Designing a small helical binder for the transcriptional regulator SlyA

A patch of leucines, valine and phenylalanine invites a hydrophobic partner, but on the transcriptional regulator SlyA from Oscillospiraceae, that patch lies among acidic and basic side chains. A binder has to cover the nonpolar surface while living alongside both kinds of charge. Here a script made substitutions in a 93-residue minibinder, always starting from the best design so far. All structures and outcomes below were computed, and none was measured in a binding experiment.

Target sequence: MRDDDSFAVISKIRRGMEVMLLEALKQAGVSGIAPSHGQILLALFDGRRLPMNELAEQIGKTPQTVTVLVKKLAEMGYLKSERVPADRRSSVVSLTEQGERLKPVFQSVCRQLQETQYRGLSQEEIVQLRRMLAVVAENFSAYSREEDIPNV

Starting binder sequence: GYIEKVISLIKDLIKKIPDPKAKAKIKAELDKMLARGKYTRKEVFSILSKAINKVEEKDLKRLLKKNGISEEDLAMRMAFTGFFVAADEEENQ

A model of the two together, with the target as the first chain:
């Protein structure tokens, strides 16, 4: 039961997925986007306009952090902020036309990921794999990065 | 918004979970999140993933249509939310 290389295999899978996603985005002309920038883009697709505070809540960052991220994405031409007429210290954020055009790029990259990830598996095997991975992931939910083991 | 559509989908999926222990656990997790009144995309999609993995594919496809959610669009958002959150956590923001 014990020729078990799953730790190394899971690490290889995660690394390969990360490399593949970043390379595919770069080949589509999308580079220089940090992970938090990507979360902002996902929150704003399809014409969403979000107050800065709500955007910060959705991606789990402080409003200060989001302000820096929004500035960078605006410099890249992907989003814009507009002041709320009734409160000049409040802003809403939305994607530019260039930013909205990133959505089909993300969709294409996602299709490439799924094709690579599931190559050689039947639909039934894909369903089983996802269920087994969910079980294994849940087994480790108690080992968050912020949780200390009290008797260590 | 899109997040509200996903929350509605999660509520519908929970009703179709055959295992009563899994149903109760996922419902409790959703209820706890909603009671806080503030939640991240990571939290919403994490609960969604758990619910999806407990229902039959035919129920998922039907409920996606009911909630006006494209299967392709959801797959993209789940994949990239997972990718960006994990990468962000490893690089310490």
């Amino acid at each position: 039961m014990r020729d078990d290389d799953s730790f190394a295999v899971i690490s290889k899978i995660r690394r390969g997925m990360e490399v593949m996603l970043l390379e595919a985005l770069k080949q589509a002309g999308v580079s220089g986007i940090a992970p938090s920038h990507g979360q902002i883009l996902l929150a704003l697709f399809d014409g969403r306009r979000l107050p800065m505070n709500e955007l910060a809540e959705q991606i789990g960052k402080t409003p200060q952090t989001v302000t820096v991220l929004v500035k960078k994405l605006a410099e890249m031409g992907y989003l814009k902020s507009e002041r709320v007429p009734a409160d000049r210290r409040s802003s809403v954020v939305s994607l530019t036309e260039q930013g909205e055009r990133l959505k089909p790029v993300f969709q294409s990259v996602c299709r490439q990921l799924q094709e690579t990830q599931y190559r050689g598996l039947s639909q039934e095997e894909i369903v089983q794999l996802r269920r087994m991975l969910a079980v294994v992931a849940e087994n480790f939910s108690a080992y968050s990065r912020e949780e200390d083991i009290p008797n260590v | 918004g899109y997040i509200e559509k996903v929350i509605s989908l999660i509520k519908d999926l929970i009703k179709k979970i055959p295992d009563p222990k899994a149903k109760a656990k996922i419902k409790a997790e959703l209820d706890k999140m909603l009671a806080r009144g503030k939640y991240t995309r990571k939290e919403v999609f994490s609960i969604l993933s758990k619910a999806i993995n407990k229902v039959e594919e035919k129920d998922l496809k039907r409920l996606l249509k009911k909630n006006g959610i494209s299967e392709e669009d959801l797959a993209m958002r789940m994949a990239f939310t997972g990718f960006f959150v994990a990468a962000d956590e490893e690089e310490n923001q």

1. Lys25Leu replaced a lysine in the binder's second helix that formed a salt bridge with the target's Glu138. Predicted affinity was essentially unchanged, and the starting design stayed. Leucine made no lasting contact with the target, which suggests that the salt bridge had contributed little.

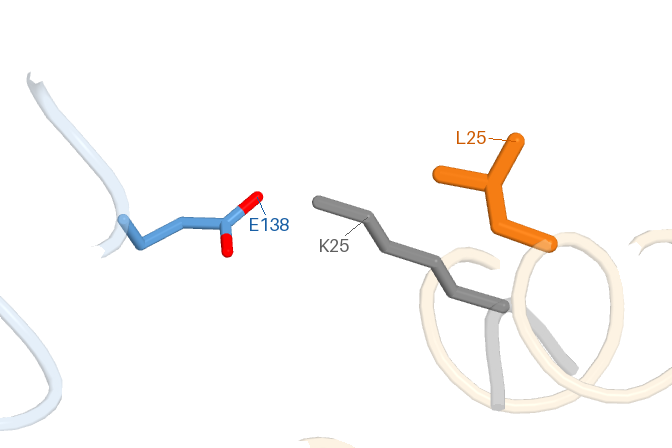
Lys25Leu near the target's Glu138, with the old side chain in gray, the new one in orange and target residues in blue. Dashes in these pictures mark polar contacts in a single prediction; some don't hold up in repeat predictions, and the text doesn't count them.

2. Asp73Arg, Thr81Leu, Val85Ile and Ala86Tyr all fell in the binder's fifth helix. Asp73 had paired with the target's Lys103 while sitting near its like-charged Asp46, and the others only grazed the target. The calculation strongly disfavored this variant. No reliable complex emerged, so the cause is uncertain, although repulsion between the new arginine and the target's Lys103 is one possibility.

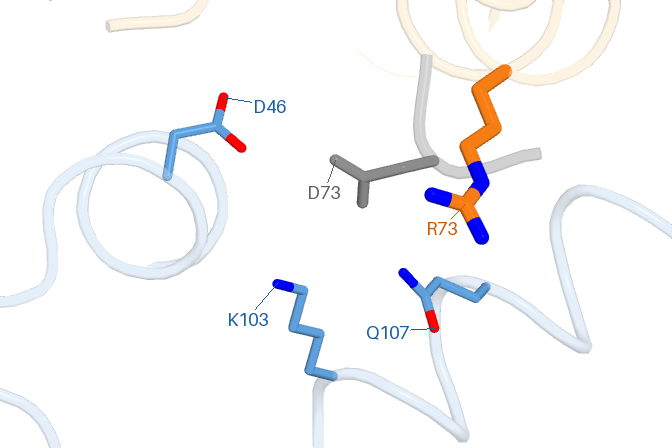
Asp73Arg beside the target's Asp46, Lys103 and Gln107.

3. Next came Asn53Trp, Glu57Lys, Ala75Arg and Glu90Pro. Asn53, in the binder's third helix, had made a backbone hydrogen bond to the target's Arg131, and Glu90 a salt bridge to its Arg14; the other two made marginal contact. Predicted affinity decreased. Tryptophan settled against the target's Arg130 and Ala134, and arginine against its Gln114, but both polar links disappeared. The added packing may not have repaid that loss, or proline may have disturbed the fifth helix.

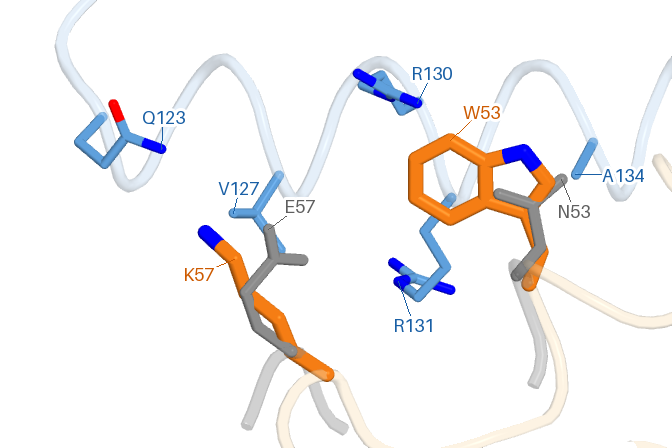
Asn53Trp and Glu57Lys, with target residues including Gln123, Arg130, Arg131 and Ala134.

4. Thr40Pro altered a binder loop residue that brushed the target's Glu57, Gln58 and Gly60. It was predicted to be harmless, but offered no gain and was not kept. Proline still skimmed the first two of those residues, so the loop seemed to tolerate its rigid ring.

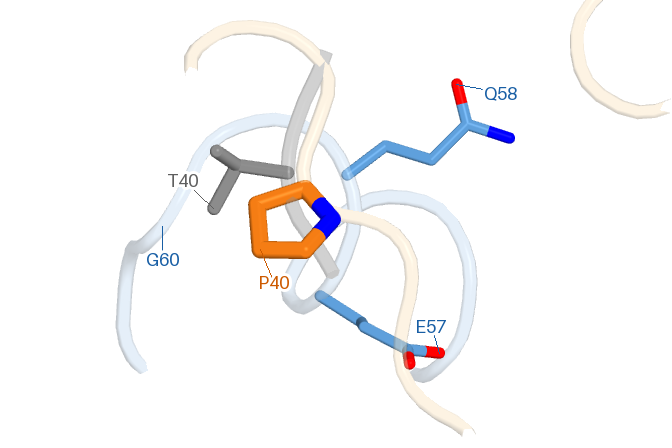
Thr40Pro next to the target's Glu57, Gln58 and Gly60.

5. This variant combined Lys38Ser, Asn53His, Leu60Phe and Arg77Pro. In the fifth helix, Arg77 had hydrogen-bonded to the backbone of the target's Leu42 and paired with its Asp46. The binder's Lys38 had rested on the target's Glu57, Asn53 had bonded to the target's Arg131, and Leu60 had no steady partner. The combination was expected to hurt. Serine hydrogen-bonded to the target's Glu57 and histidine met its Ala134, but proline held none of the arginine's contacts. Since proline also interrupts helical hydrogen bonding, it is the likeliest suspect.

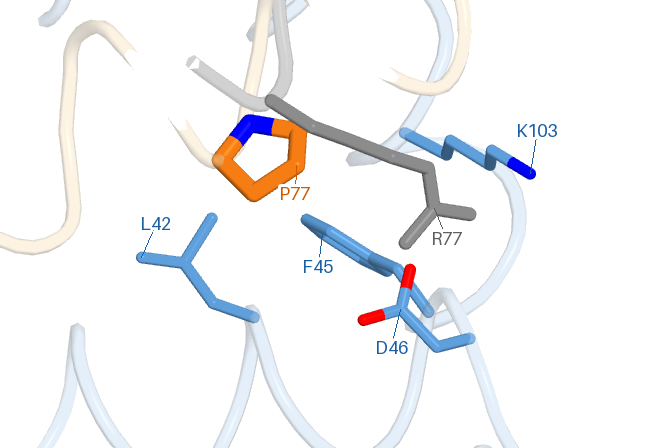
Arg77Pro near the target's Leu42, Phe45, Asp46 and Lys103.

6. Gly1Phe, Lys38Arg and Tyr39Met changed binder loop positions at the margins of the site, near the target's Arg48, Glu57 and Gln58. With them came Phe80Asp, replacing a fifth-helix ring nestled among the target's Leu21, Leu42, Phe106 and Val109. By the model, this variant was far less likely to bind, and it could not be placed convincingly. Burying a carboxylate among nonpolar residues is costly, so Phe80Asp probably mattered, though it was not tested alone.

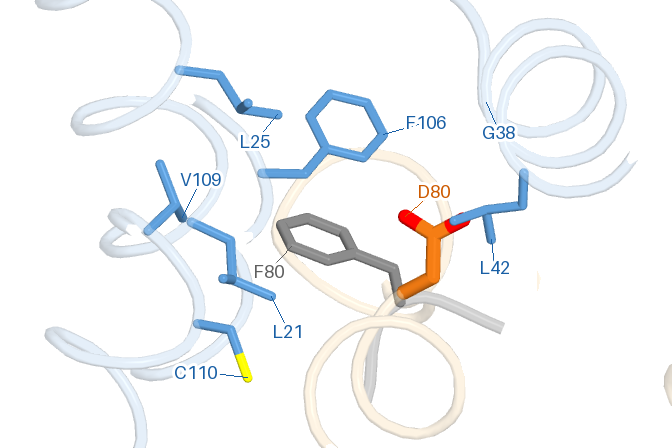
Phe80Asp, laid onto the earlier design's pose, among target residues including Leu21, Leu42, Phe106 and Val109.

7. Ala87Lys lengthened a side chain late in the binder's fifth helix that had touched the target's Pro35. Predicted affinity increased, and this variant became the best design so far. Lysine kept that contact and also reached the target's Glu18, while the binder's Asp88 left the proline. Lysine probably suited the spot because its hydrocarbon stem could lie on the proline ring while its positive tip approached an acid.

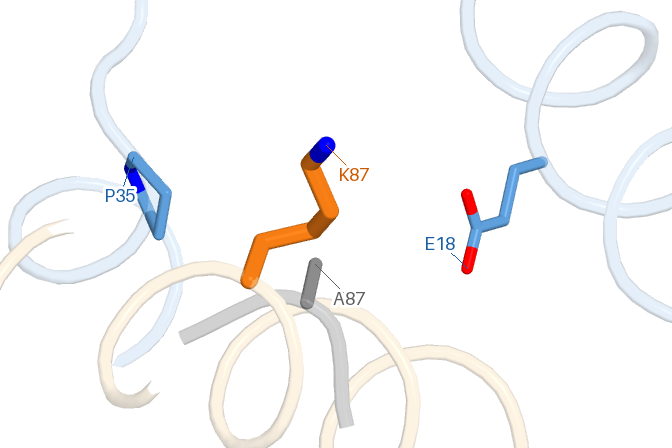
Ala87Lys with the target's Glu18 and Pro35.

8. Phe83Tyr added a hydroxyl to a fifth-helix ring lying against the target's Glu18, Leu21 and Leu22. The calculation was indifferent, so the substitution was not retained. Tyrosine kept the first two contacts and lost the third, suggesting that either ring served at this partly polar edge.

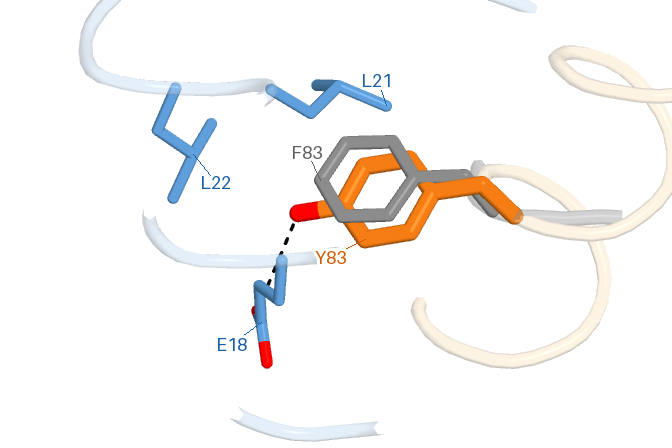
Phe83Tyr against the target's Glu18, Leu21 and Leu22.

9. Tyr2Leu, Ile3Met, Lys27Gln and Thr40Ile were tried together. The binder's Tyr2 had leaned on the target's Asp46, Ile3 and Thr40 had lightly touched the region around its Gln58, and Lys27 had no stable contact. The set was expected neither to help nor to hurt, and was dropped. Leucine took over the contact with the target's Asp46 while the others stayed peripheral, which may explain why so little changed.

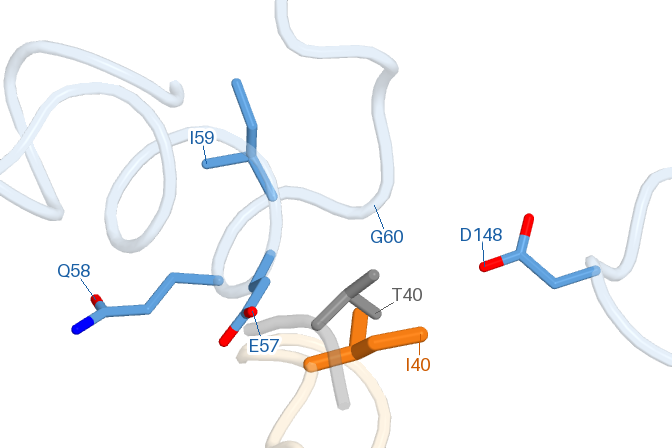
Thr40Ile near target residues including Glu57, Gln58, Ile59 and Gly60.

10. Asp73Asn, Arg77Gln, Ala79Asn and Phe83Tyr all lay in the fifth helix. The binder's Asp73 and Arg77 faced the target's Asp46 and Lys103, each attracted to one and repelled by the other. Ala79 grazed the target's Cys110 and Leu113, and Phe83 lay on its Glu18, Leu21 and Leu22. The calculation favored this variant, making it the best design so far. The binder's Asn73 hydrogen-bonded to both charged target residues, Gln77 packed on the target's Leu42 and kept the bond to its backbone, and Phe80 gained the target's Cys110 and Leu113. Neutral amides plausibly preserved hydrogen bonding without the repulsion. None of the four can take sole credit, although Phe83Tyr alone had made no difference.

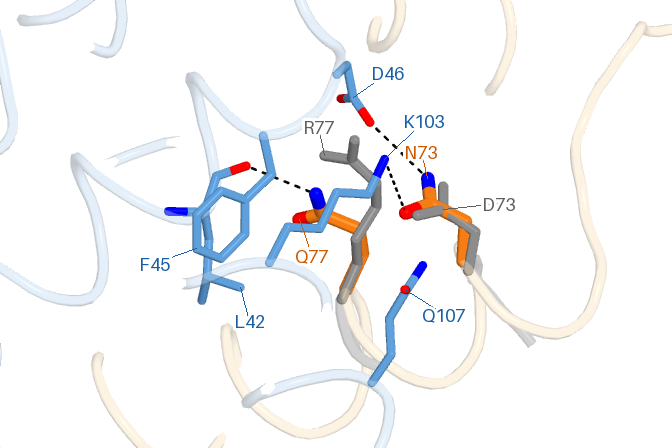
Arg77Gln and Asp73Asn facing target residues including Leu42, Asp46 and Lys103.

11. Ile3Leu, Arg41Ala, Asn79Arg and Phe84Asn followed. In the fifth helix, Phe84 had covered the target's Pro35, Gly38, Leu42 and Phe106, while Arg41, in the third, had lain on its Ala43 and Gln58. The other two made faint contact. Predicted affinity fell sharply. Asparagine no longer reached the target's Leu42 or Phe106, and alanine kept only a backbone hydrogen bond to its Gln58. The new arginine bonded to the target's Gln117 but approached its like-charged Arg130. Lost nonpolar packing seems a likely cause, with repulsion perhaps adding to it.

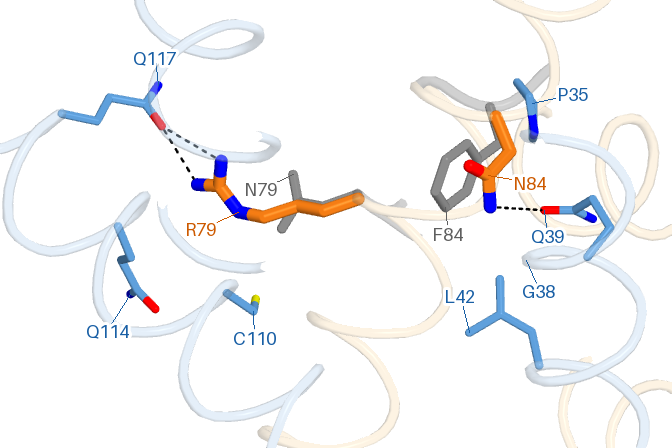
Phe84Asn and Asn79Arg, with target residues including Pro35, Leu42, Cys110 and Gln117.

12. Arg36Lys exchanged basic residues at a position in the binder's second helix with no steady hold on the target. Predicted affinity stayed level, and arginine was retained. Lysine found no partner either, as might be expected for a conservative change outside the interface.

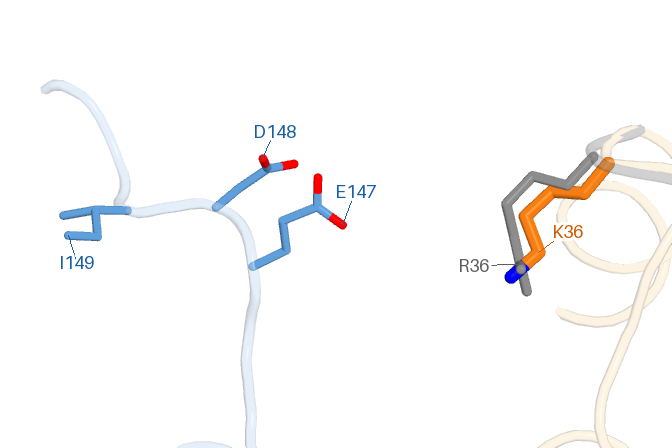
Arg36Lys with the target's Glu147, Asp148 and Ile149.

13. Phe80Leu shrank the binder side chain surrounded by the target's Leu21, Leu42, Phe106, Val109, Cys110 and Leu113. The swap was predicted to be harmless, though without an advantage that would carry it forward. Leucine lost the target's Val109 and Leu113 but held the rest. This pocket apparently needed hydrophobic bulk more than an aromatic ring.

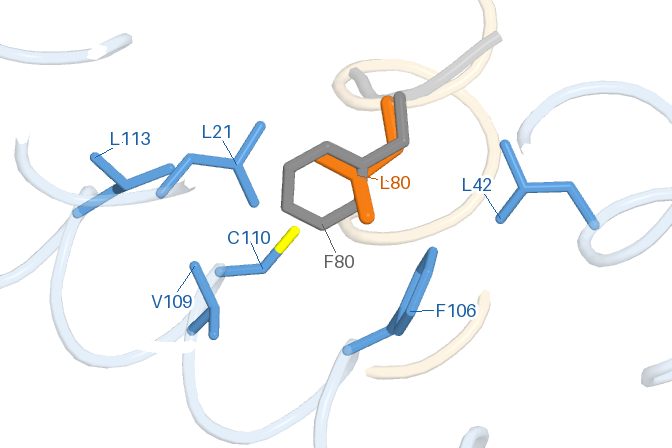
Phe80Leu among the target's Leu21, Leu42, Phe106, Val109, Cys110 and Leu113.

14. Arg36Asn and Thr40Ile, at positions with little or no target contact, accompanied Arg41Gln and Gln77Leu. The binder's Arg41 had packed on the target's Ala43 and Gln58, and Gln77 had gripped its Leu42. The variant was less likely to bind, by the model. Glutamine at 41 traded that packing for a bond to the backbone of the target's Gln39. Leucine at 77 lost the hydrogen bond to the target's Leu42, and the binder's Asn73 let go of the target's Asp46. The weakened polar network may explain the decline.

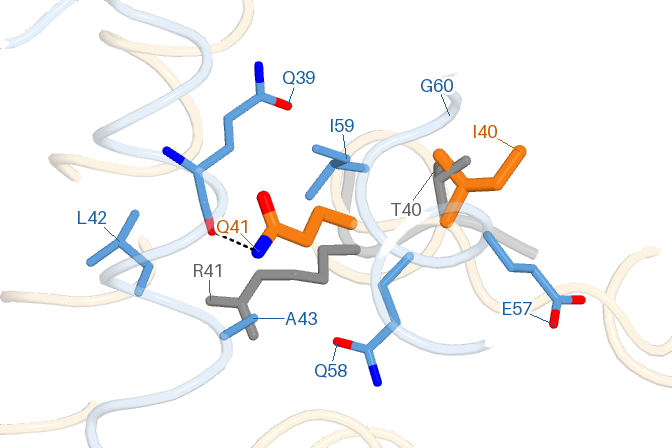
Arg41Gln and Thr40Ile near target residues including Gln39, Ala43, Glu57 and Gln58.

15. Lys42Arg changed a residue in the binder's third helix that just reached the target's Ser144. The calculation showed no real preference, so lysine stayed. Arginine did form a salt bridge with the target's Glu146, but such a pair near the chain's end may be too exposed to add much.

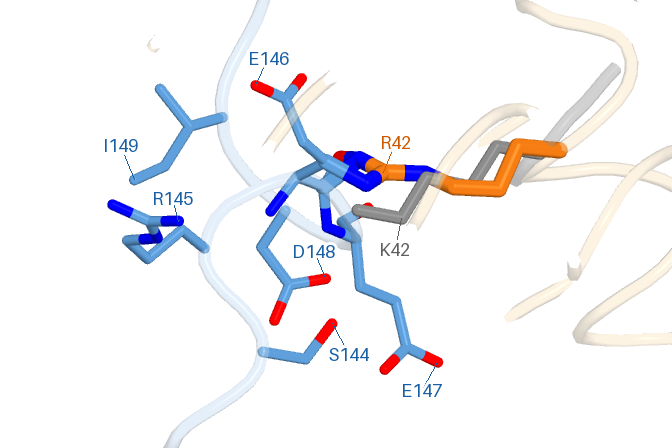
Lys42Arg alongside the target's Ser144 through Ile149, including Glu146.

16. Arg36His, Gln77Met, Tyr83His and Asp88Ser came together. The binder's Arg36 had no regular partner, but Gln77 had bonded to the target's Leu42, Tyr83 had covered its Glu18 and Leu21, and Asp88 had engaged its Gln39 and Lys61. The set was predicted to be very harmful. With no trustworthy complex to inspect, the cause remained open, though weakening several attachments along the fifth helix could have been enough.

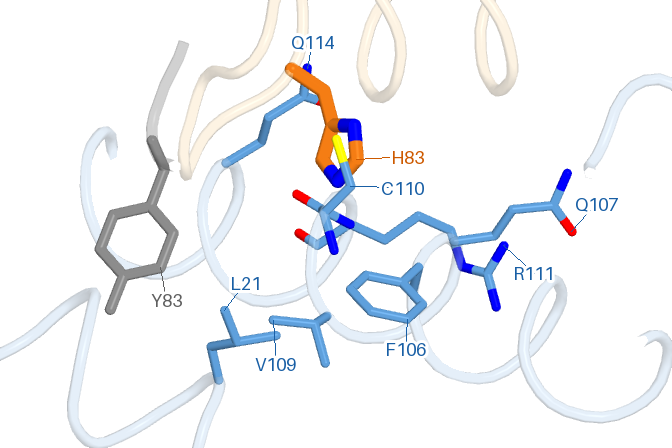
Tyr83His, laid onto the earlier design's pose, with target residues including Leu21, Phe106 and Cys110.

17. Asp12Glu, Thr40Pro and Thr81Asn changed binder positions with slight or no target contact. Alongside them, Lys87Ala removed a lysine that lay on the target's Pro35 and by now formed a salt bridge with its Glu18, despite nearby Arg14. Predicted affinity decreased. Alanine kept only the proline contact, and the binder's Phe80 slipped off the target's Cys110 and Leu113. Losing the lysine is the likeliest explanation, since introducing it alone had been favored.

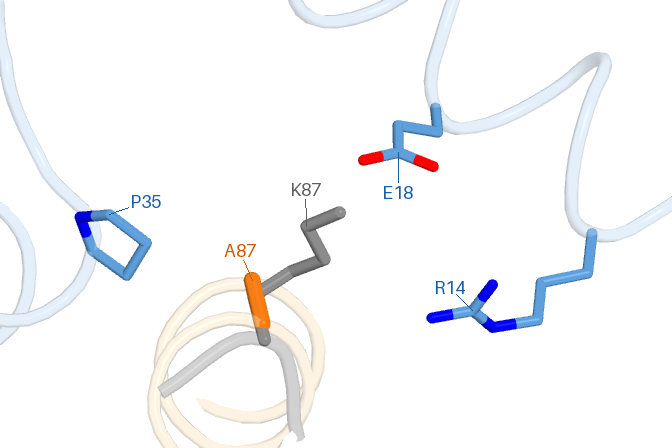
Lys87Ala with the target's Arg14, Glu18 and Pro35.

The best design overall was variant 10, carrying Asp73Asn, Arg77Gln, Ala79Asn, Phe83Tyr and Ala87Lys. By the model it was far more likely to bind than the starting design, and its interface was predicted with confidence.

Final binder sequence: GYIEKVISLIKDLIKKIPDPKAKAKIKAELDKMLARGKYTRKEVFSILSKAINKVEEKDLKRLLKKNGISEENLAMQMNFTGYFVAKDEEENQ

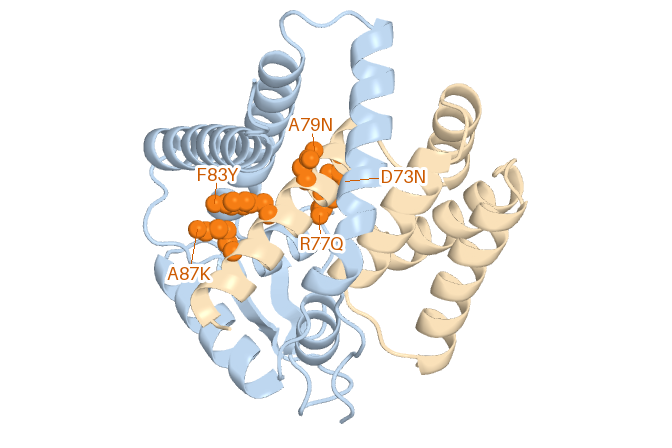
The whole final complex, with the target in pale blue, the binder in pale orange and side chains that differ from the start as orange spheres.

The predictions favored a binder whose fifth helix laid a hydrophobic face, built from Met76, Phe80 and Phe84, over the target's Leu21, Leu42, Phe106 and Cys110. Leucine also served at binder position 80, and either phenylalanine or tyrosine at 83. Variants with aspartate at 80 or asparagine at 84 fared very poorly, though both carried other substitutions.

Around that core, the calculation preferred lysine at binder position 87, reaching the target's Glu18, and a design with neutral amides at 73 and 77, near the target's Asp46 and Lys103. The binder's Glu72, Asp88 and Glu90 paired with the target's Arg111, Lys61 and Arg14, while the binder's Arg41 rested on the target's Gln58, although none was tested alone. The predictions argued against polar residues in the core, proline in the fifth helix and loss of hydrogen bonding at position 77, and they gave little weight to the outlying salt bridges at binder positions 25 and 42.